Scientist: The target is a bacterial DUF7662 domain-containing protein, with this sequence: MPGKYEPLELYLRAVSDKKNEITLSFTDVERIIGAKLPASAMAHQAWWGNQRDTRNRPQAHAWLSAGFRVDMVNQNGANASVRFIRRTKDSLQNP

The starting binder is this nanobody: DVQLQASGGGSVQAGGSLRLSCVASQNVLSFLVMGWYRQVPGSQRERVALIAEDYSSYAGSVEGRFTISRDNAKNSIYLQMNNLKPEDSAVYYCRAVRGPEYWGQGTQVTVSS

Modelled complex:
């Protein structure tokens, strides 16, 4: 079975090489993954962190593997959103 | 139930062109991502091109030569392959993802030098 966040990885991989930034509402993310975001995603900025150890963080594995990092998170209600930015070449090569 | 039918493969000389088609049994707008992958015997299947909403992307080896497109009226995606090289020879598969993933049957592309 594909992981819960694999659809997000594939979506971000489809983003054009000419677009270095994409902002998704939390509703967009839920549509992309086909499931609700967990309470931690709504309550804790750390859930959106870019730490390379993704052993227990499949969501982070998804955006990092697609070549992005989270730049900004807004967790406030109707305006809840996340901004992904394309990682630099040095960041992708630094395991 | 989702079915994908890929076609358009064949034999062509280097420098030639082919257009692959993948027809879905459901509306192509219902999928989050669709794309083309290819595989040579003994190797892993590799991504060639993806399309999602307003975005498309390509593997570096095909960028500038291949174009992915979508025709909503025909429930199809296409891969226009120009300036074909012998290293493009492979079985090409279409993929569609909507939570679950679906794969079409492969279509063989053979490029002679």
């Amino acid at each position: 079975m594909p992981g819960k966040y694999e659809p997000l990885e594939l979506y971000l991989r489809a983003v054009s090489d000419k677009k270095n930034e994409i902002t998704l509402s939390f509703t967009d993310v839920e549509r992309i993954i086909g499931a609700k975001l967990p309470a931690s995603a709504m309550a804790h900025q750390a859930w959106w962190g870019n730490q390379r150890d993704t052993r227990n963080r499949p969501q982070a594995h998804a955006w990092l593997s697609a070549g992005f990092r989270v730049d900004m998170v807004n967790q406030n209600g109707a305006n809840a959103s996340v901004r992904f930015i394309r990682r630099t070449k040095d960041s992708l090569q630094n395991p | 139930d989702v079915q994908l039918q890929a076609s358009g493969g064949g034999s062509v000389q280097a420098g030639g062109s082919l257009r692959l088609s993948c027809v879905a049994s459901q509306n192509v707008l219902s999928f989050l991502v669709m794309g083309w992958y290819r595989q040579v015997p003994g190797s892993q299947r590799e991504r060639v091109a993806l399309i999602a909403e307003d975005y498309s992307s390509y593997a570096g080896s095909v960028e500038g030569r291949f174009t992915i497109s979508r025709d909503n009226a025909k429930n199809s995606i296409y891969l226009q392959m120009n300036n074909l090289k012998p290293e493009d020879s492979a079985v090409y598969y279409c993929r569609a993802v909507r939570g679950p993933e679906y794969w079409g049957q492969g279509t063989q592309v053979t490029v002679s030098s």

Colleague: Every structure and every verdict on binding here comes from prediction, not measurement.

Scientist: Numbering each chain sequentially, the first candidate is Y55I in the binder's CDR2. The tyrosine rests against target V15, K19 and I22. What does isoleucine do?

Colleague: It is predicted to be deleterious, so the start remains the baseline. No reliable bound arrangement emerges, which leaves the cause open.

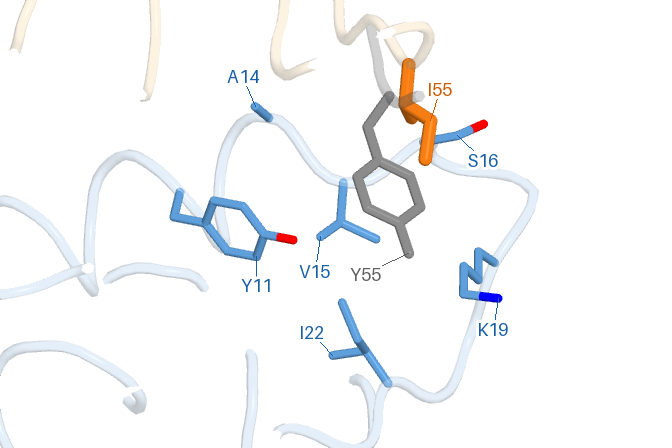
Y55I laid onto the baseline pose, with the old side chain gray, the new one orange, and target residues including V15, K19 and I22 blue. In every panel, a dashed line is a polar contact in that particular model; only those that persist from model to model count as bonds in the text.

Scientist: Next door, the backbone of binder S56 hydrogen-bonds to that of target A14. How about S56I?

Colleague: It comes out behind in the prediction, and serine stays. The binder cannot be placed with confidence, and a backbone bond alone doesn't explain why the side chain matters.

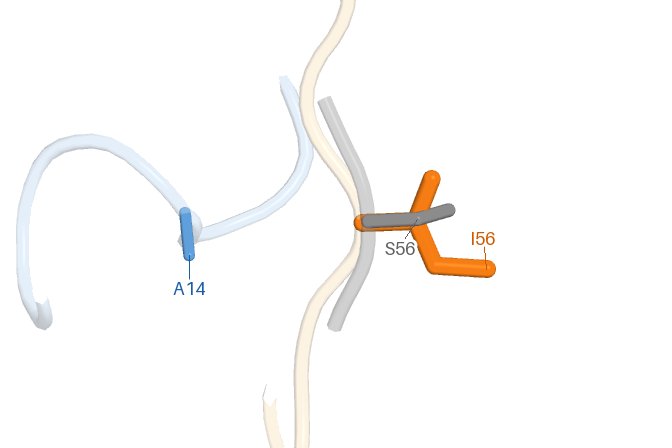
S56I laid onto the baseline pose, beside target A14.

Scientist: Suppose we combine V33I, E53R, S56L and G99Y. Binder V33 touches target L10, E53 lies against and hydrogen-bonds to target Y11, S56 bonds to target A14, and G99 only grazes target P7.

Colleague: Computed binding goes down, and none is kept. With no trustworthy pose, the loss can't be assigned to any one mutation.

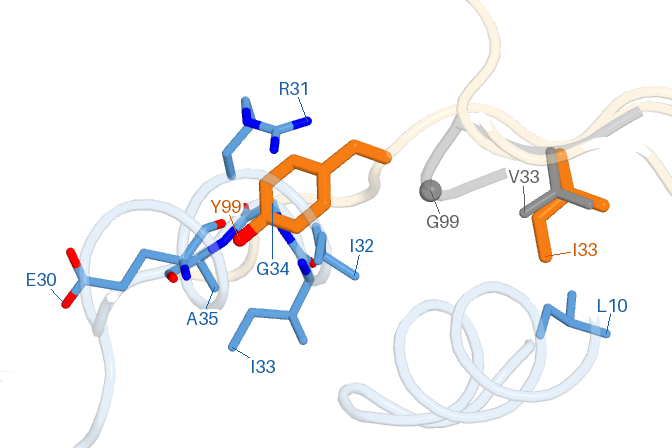
G99Y and V33I laid onto the baseline pose, with target L10 and E30 through A35.

Scientist: What about Y55S, removing the ring that meets target V15, K19 and I22?

Colleague: That is predicted to be neutral, so the baseline keeps tyrosine. Serine hydrogen-bonds to the backbone of target A14 and S16, and binder E101 no longer sits near the like-charged target E6. These changes may offset the lost packing.

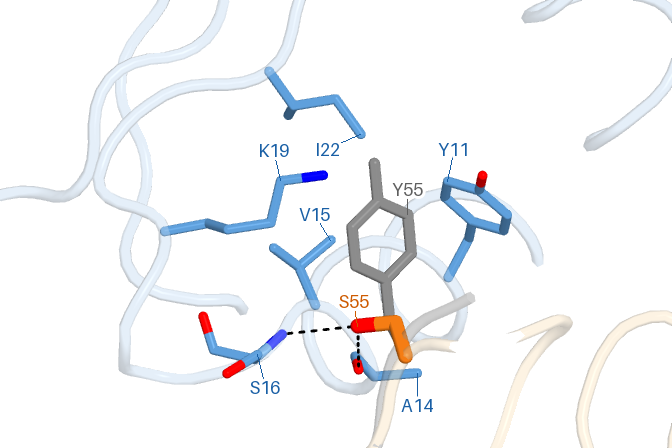
Y55S with target A14, V15, S16, K19 and I22.

Scientist: In CDR1, binder L32 contacts target P7 and I32. What happens with L32A?

Colleague: Predicted affinity is much higher, and this becomes the baseline. Alanine keeps the contact with target I32 and gives up P7. Leucine is probably too bulky here, so trimming it may let the loop settle better against the target's helices.

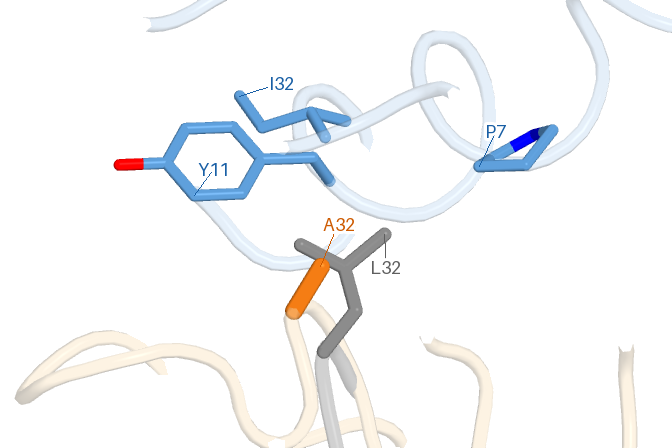
L32A with target P7, Y11 and I32.

Scientist: With L32A in place, how does Y55I fare? The tyrosine still meets target V15, K19 and I22.

Colleague: It falls far behind in the prediction and is dropped, with no dependable pose. Since serine is tolerated in the starting design, losing the ring is unlikely to be the whole cause. Isoleucine branches right beside the backbone, which may not suit this spot in the loop.

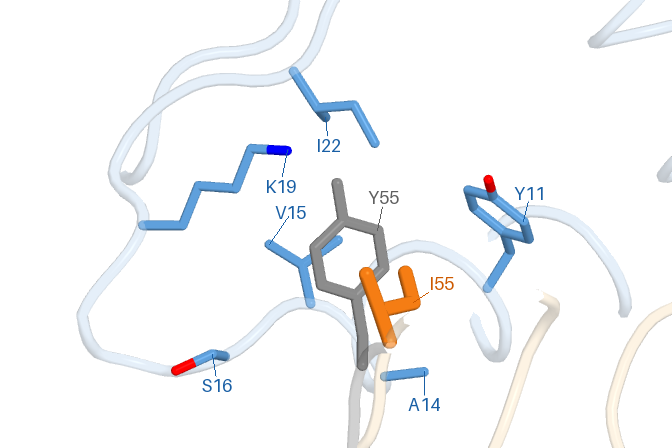
Y55I in the L32A background, with target V15, K19 and I22.

Scientist: Binder E53 leans on target Y11 and hydrogen-bonds to it. What does shortening it with E53D do?

Colleague: Computed binding goes up, and E53D joins the baseline. Aspartate preserves both interactions with Y11 and adds a salt bridge to target R31. The charge is the same, so the gain likely comes from where the shorter side chain holds its carboxylate.

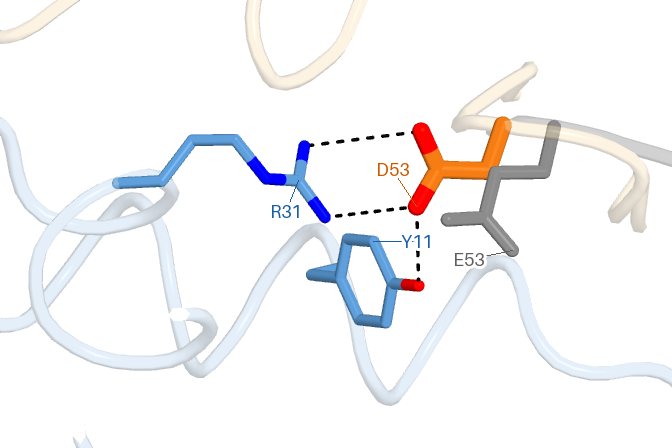
E53D with target Y11 and R31.

Scientist: Binder Y55 now touches target Y11, A14, V15, K19 and I22. And if it becomes tryptophan, Y55W?

Colleague: Predicted affinity is lower, so tyrosine remains. Tryptophan loses A14 while holding the other contacts, suggesting that the larger ring fits this patch less well.

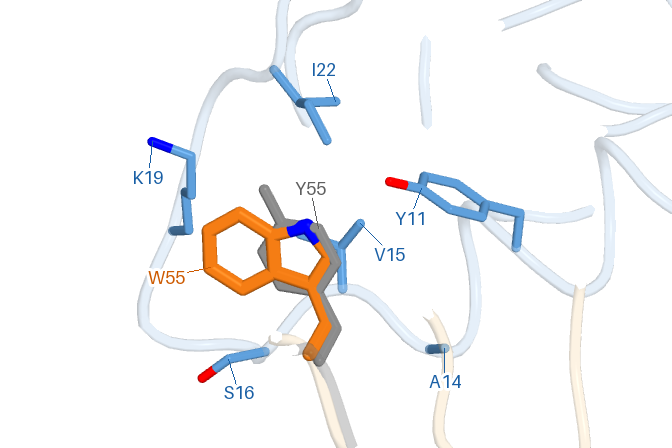
Y55W with target Y11, A14, V15, K19 and I22.

Scientist: Another candidate has A32V, V33I, V97I and E101S. Binder A32 touches target I32, V33 touches target L10 and Y11, and V97 touches target P7. Binder E101 rests on target P2, near the like-charged E6.

Colleague: Computed binding is about unchanged, and the baseline stands. Binder V32 and I97 keep the same partners, I33 adds target P7, and S101 has no steady contact. Binder L50 also loses target A14. Gains and losses may cancel, or each may be small.

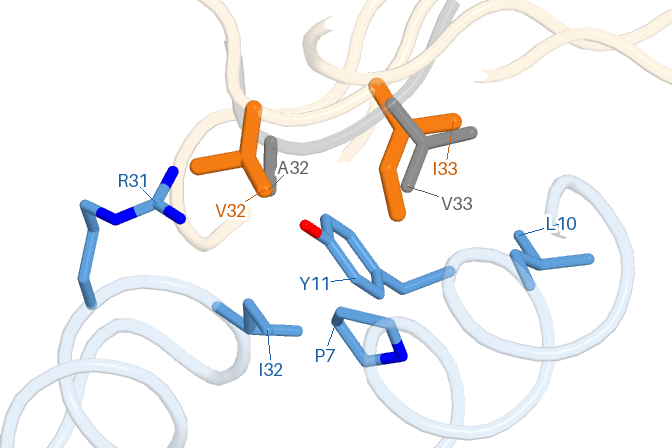
V33I and A32V with target P7, L10, Y11 and I32.

Scientist: And V33L alone, where the binder's valine sits against target L10 and Y11?

Colleague: It is predicted to be strongly deleterious, so valine stays. Leucine touches target P7 and L10 but loses Y11, and binder L50 comes away from target R13 and A14. Its different shape seems to disturb the neighboring packing as well as its own.

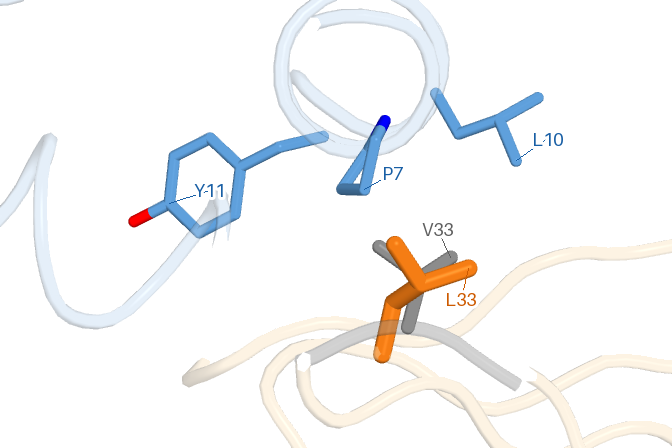
V33L with target P7, L10 and Y11.

Scientist: What does S56F do at the serine whose backbone bonds to target A14?

Colleague: It comes out level in the prediction and isn't adopted. The backbone bond survives, and the ring adds no contact, which may be why little changes. Size alone therefore seems a poor explanation for S56I, although that candidate has a different baseline.

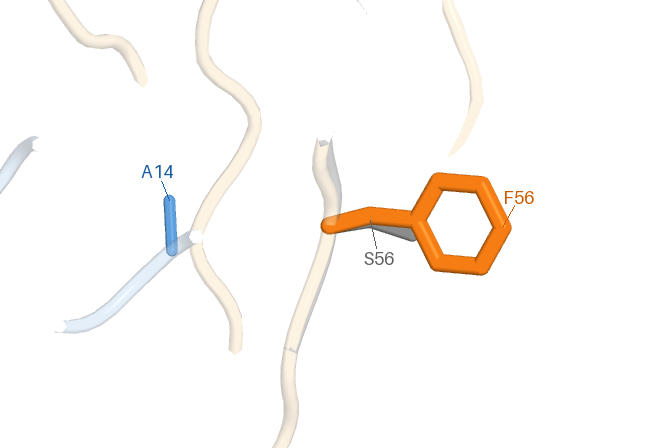
S56F beside target A14.

Scientist: Now take A32P, Y55H, S56T and E101S. Binder A32 meets target I32, and Y55 meets target Y11, A14, V15, K19 and I22. Binder S56 bonds to target A14, while E101 touches target P2 near E6.

Colleague: This candidate comes out ahead in the prediction, and all four mutations enter the baseline. Proline, histidine and threonine retain their predecessors' contacts, and binder S57 gains a backbone-to-backbone hydrogen bond with target A14. Binder S101 makes no lasting contact. Less repulsion from target E6 or better-shaped loops could help, but no mutation can be credited alone, and E101S also appears in a neutral combination.

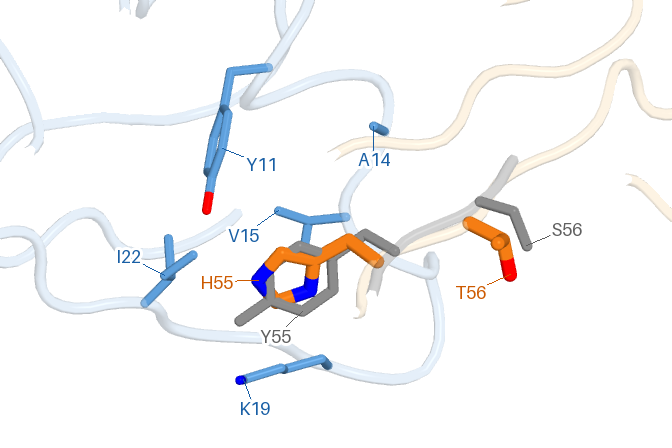
Y55H and S56T with target Y11, A14, V15, K19 and I22.

Scientist: What about A52D, D53Y, H55F and T56W, all in CDR2? Binder A52 touches target Y11, D53 engages target Y11 and R31, H55 covers the patch around target V15, and T56 bonds to target A14.

Colleague: Computed binding drops sharply, and the set is discarded. There is no credible pose to inspect. Tyrosine cannot form the salt bridge, and aspartate at 52 may bury a charge against Y11, but these are only possibilities.

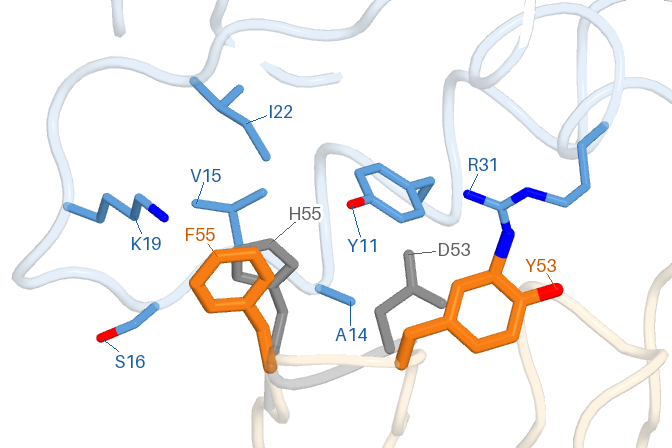
H55F and D53Y with target Y11, V15, K19, I22 and R31.

Scientist: Binder P32 contacts target I32. How does P32L compare?

Colleague: Predicted affinity is lower, so proline is retained. Leucine reaches target P7, Y11 and I32. Binder T56 gains a backbone bond to target S16, and binder R95 touches target L10. Binder E63 also leaves the like-charged target D17. However, binder V33 loses target Y11, and H55 loses target K19. As with L32A, the likely lesson is that leucine shifts the fit unfavorably despite touching more.

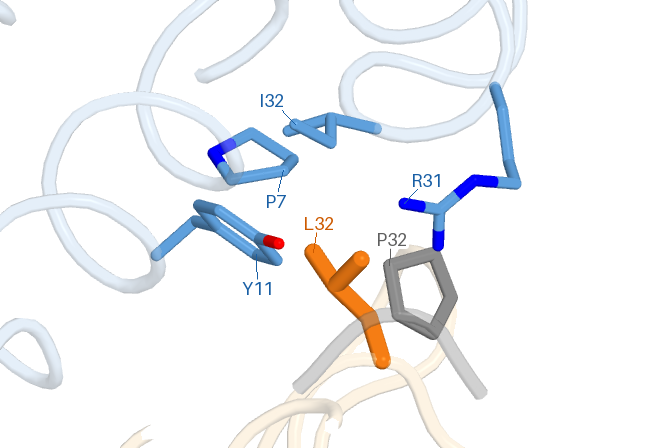
P32L with target P7, Y11, R31 and I32.

Scientist: Consider V33A, L50W, S57V and R95S. Binder V33 touches target L10 and Y11, and L50 touches target R13 and A14. Binder S57 hydrogen-bonds to the backbone of that same pair, and R95 forms a salt bridge with target E6.

Colleague: The prediction puts it far behind, so the baseline holds. Its placement is uncertain. The mutations remove a hydroxyl and a positive charge while resizing two nonpolar side chains, and any of that could contribute.

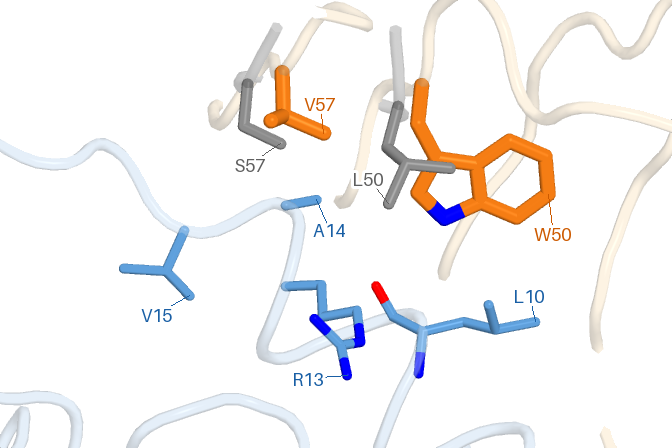
S57V and L50W with target L10, R13, A14 and V15.

Scientist: And S57D by itself? The serine rests on target A14 and bonds to the backbone of R13 and A14.

Colleague: That is predicted to be deleterious, and serine stays. Aspartate touches both residues but makes neither hydrogen bond. Binder H55 also loses target K19, while binder E63 moves clear of target D17. A carboxylate cannot donate a hydrogen bond as a hydroxyl can, which probably matters more than having R13's positive charge nearby.

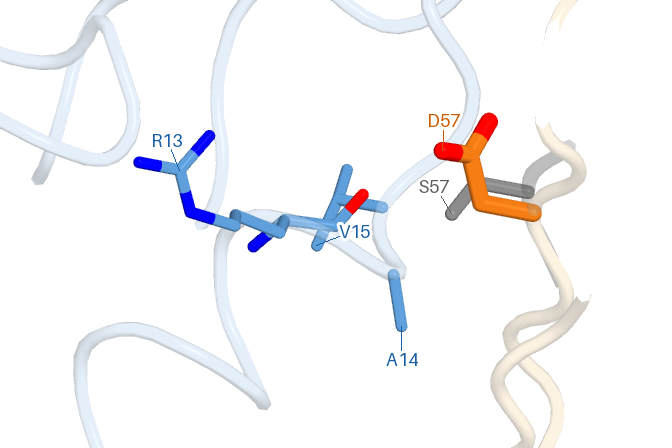
S57D with target R13, A14 and V15.

Scientist: How do P32S, L50T, D53K and S57P do together? Binder P32 meets target I32, L50 and S57 both engage target R13 and A14, and D53 pairs with target Y11 and R31.

Colleague: Predicted affinity is far lower, and nothing carries forward. No convincing complex emerges. Lysine might repel R31, and proline lacks serine's hydroxyl and backbone NH, but the effects can't be separated.

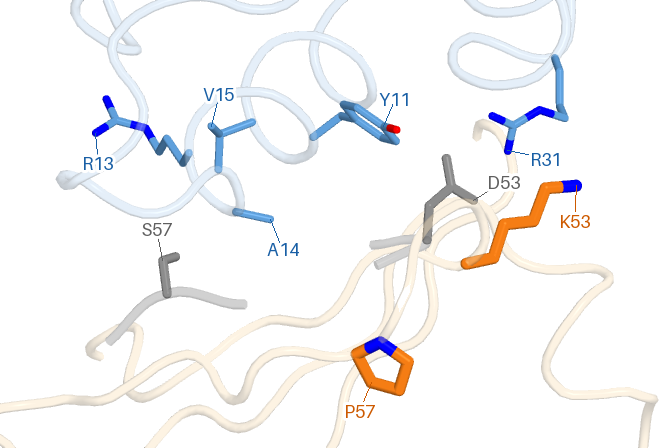
S57P and D53K laid onto the baseline pose, with target Y11, R13, A14 and R31.

Scientist: What of P32F, A52M, H55M and R95K? Binder P32 touches target I32, A52 touches target Y11, H55 lies on the patch around target V15, and R95 pairs with target E6.

Colleague: Computed binding goes down steeply, leaving the baseline in place. The pose is too uncertain to read. Crowding at binder positions 32 and 52 is plausible, though the other mutations may matter as much.

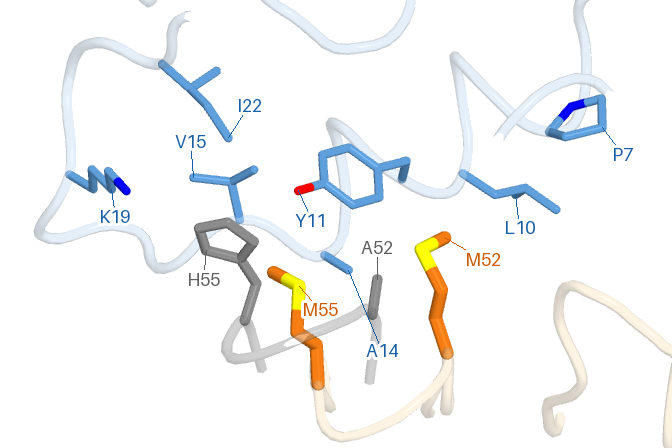
H55M and A52M with target Y11, A14, V15, K19 and I22.

Scientist: Binder D53 lies against target Y11, hydrogen-bonds to it and forms a salt bridge with target R31. What does D53N do?

Colleague: It comes out behind in the prediction, so aspartate is kept. Asparagine holds the hydrogen bond but loses the salt bridge and the packing against Y11, although binder P32 now touches target R31. The two side chains are similar in size, which points to the negative charge as the useful feature.

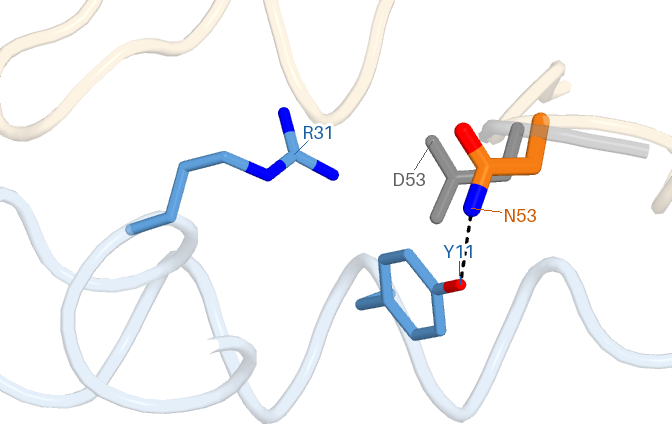
D53N with target Y11 and R31.

Scientist: Which candidate is best overall?

Colleague: The one with L32P, E53D, Y55H, S56T and E101S relative to the start. Its predicted affinity is far higher than the starting nanobody's, and its interface is modelled with confidence. Its sequence is: DVQLQASGGGSVQAGGSLRLSCVASQNVLSFPVMGWYRQVPGSQRERVALIADDHTSYAGSVEGRFTISRDNAKNSIYLQMNNLKPEDSAVYYCRAVRGPSYWGQGTQVTVSS

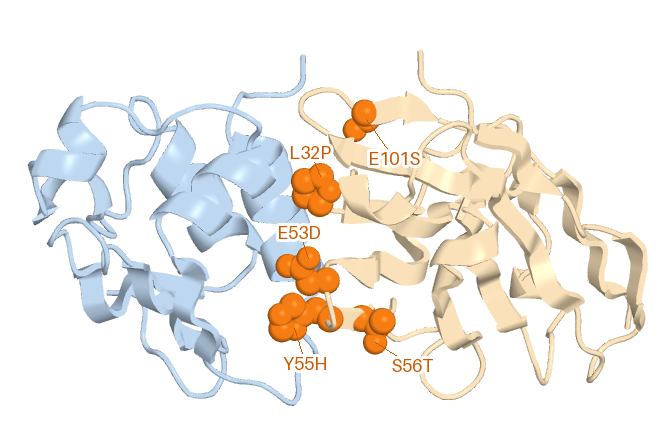
The final complex, with the target pale blue, the binder pale orange and the side chains that differ from the start as orange spheres.

Scientist: So what does this target want from a binder?

Colleague: The predictions favor compact nonpolar side chains in CDR1: alanine or proline at binder position 32 against target I32, and valine at 33 against target L10 and Y11. Leucine is disfavored at both.

In CDR2, they favor aspartate at 53 to engage target Y11 and R31, and serine at 57 to hydrogen-bond with the target backbone at R13 and A14. Tyrosine or histidine at 55 covers the patch around target V15, K19 and I22, though histidine's support comes only from a combination and serine is tolerated in the starting design. Position 56 contacts the target through its backbone. Binder L50, A52 and V97 supply further packing, and R95 pairs with target E6, but none of these is varied alone.

The predictions argue against isoleucine at 55 or 56, tryptophan at 55, aspartate at 57 and losing the negative charge at 53. Overall, they reward a close fit and well-placed polar groups over added bulk.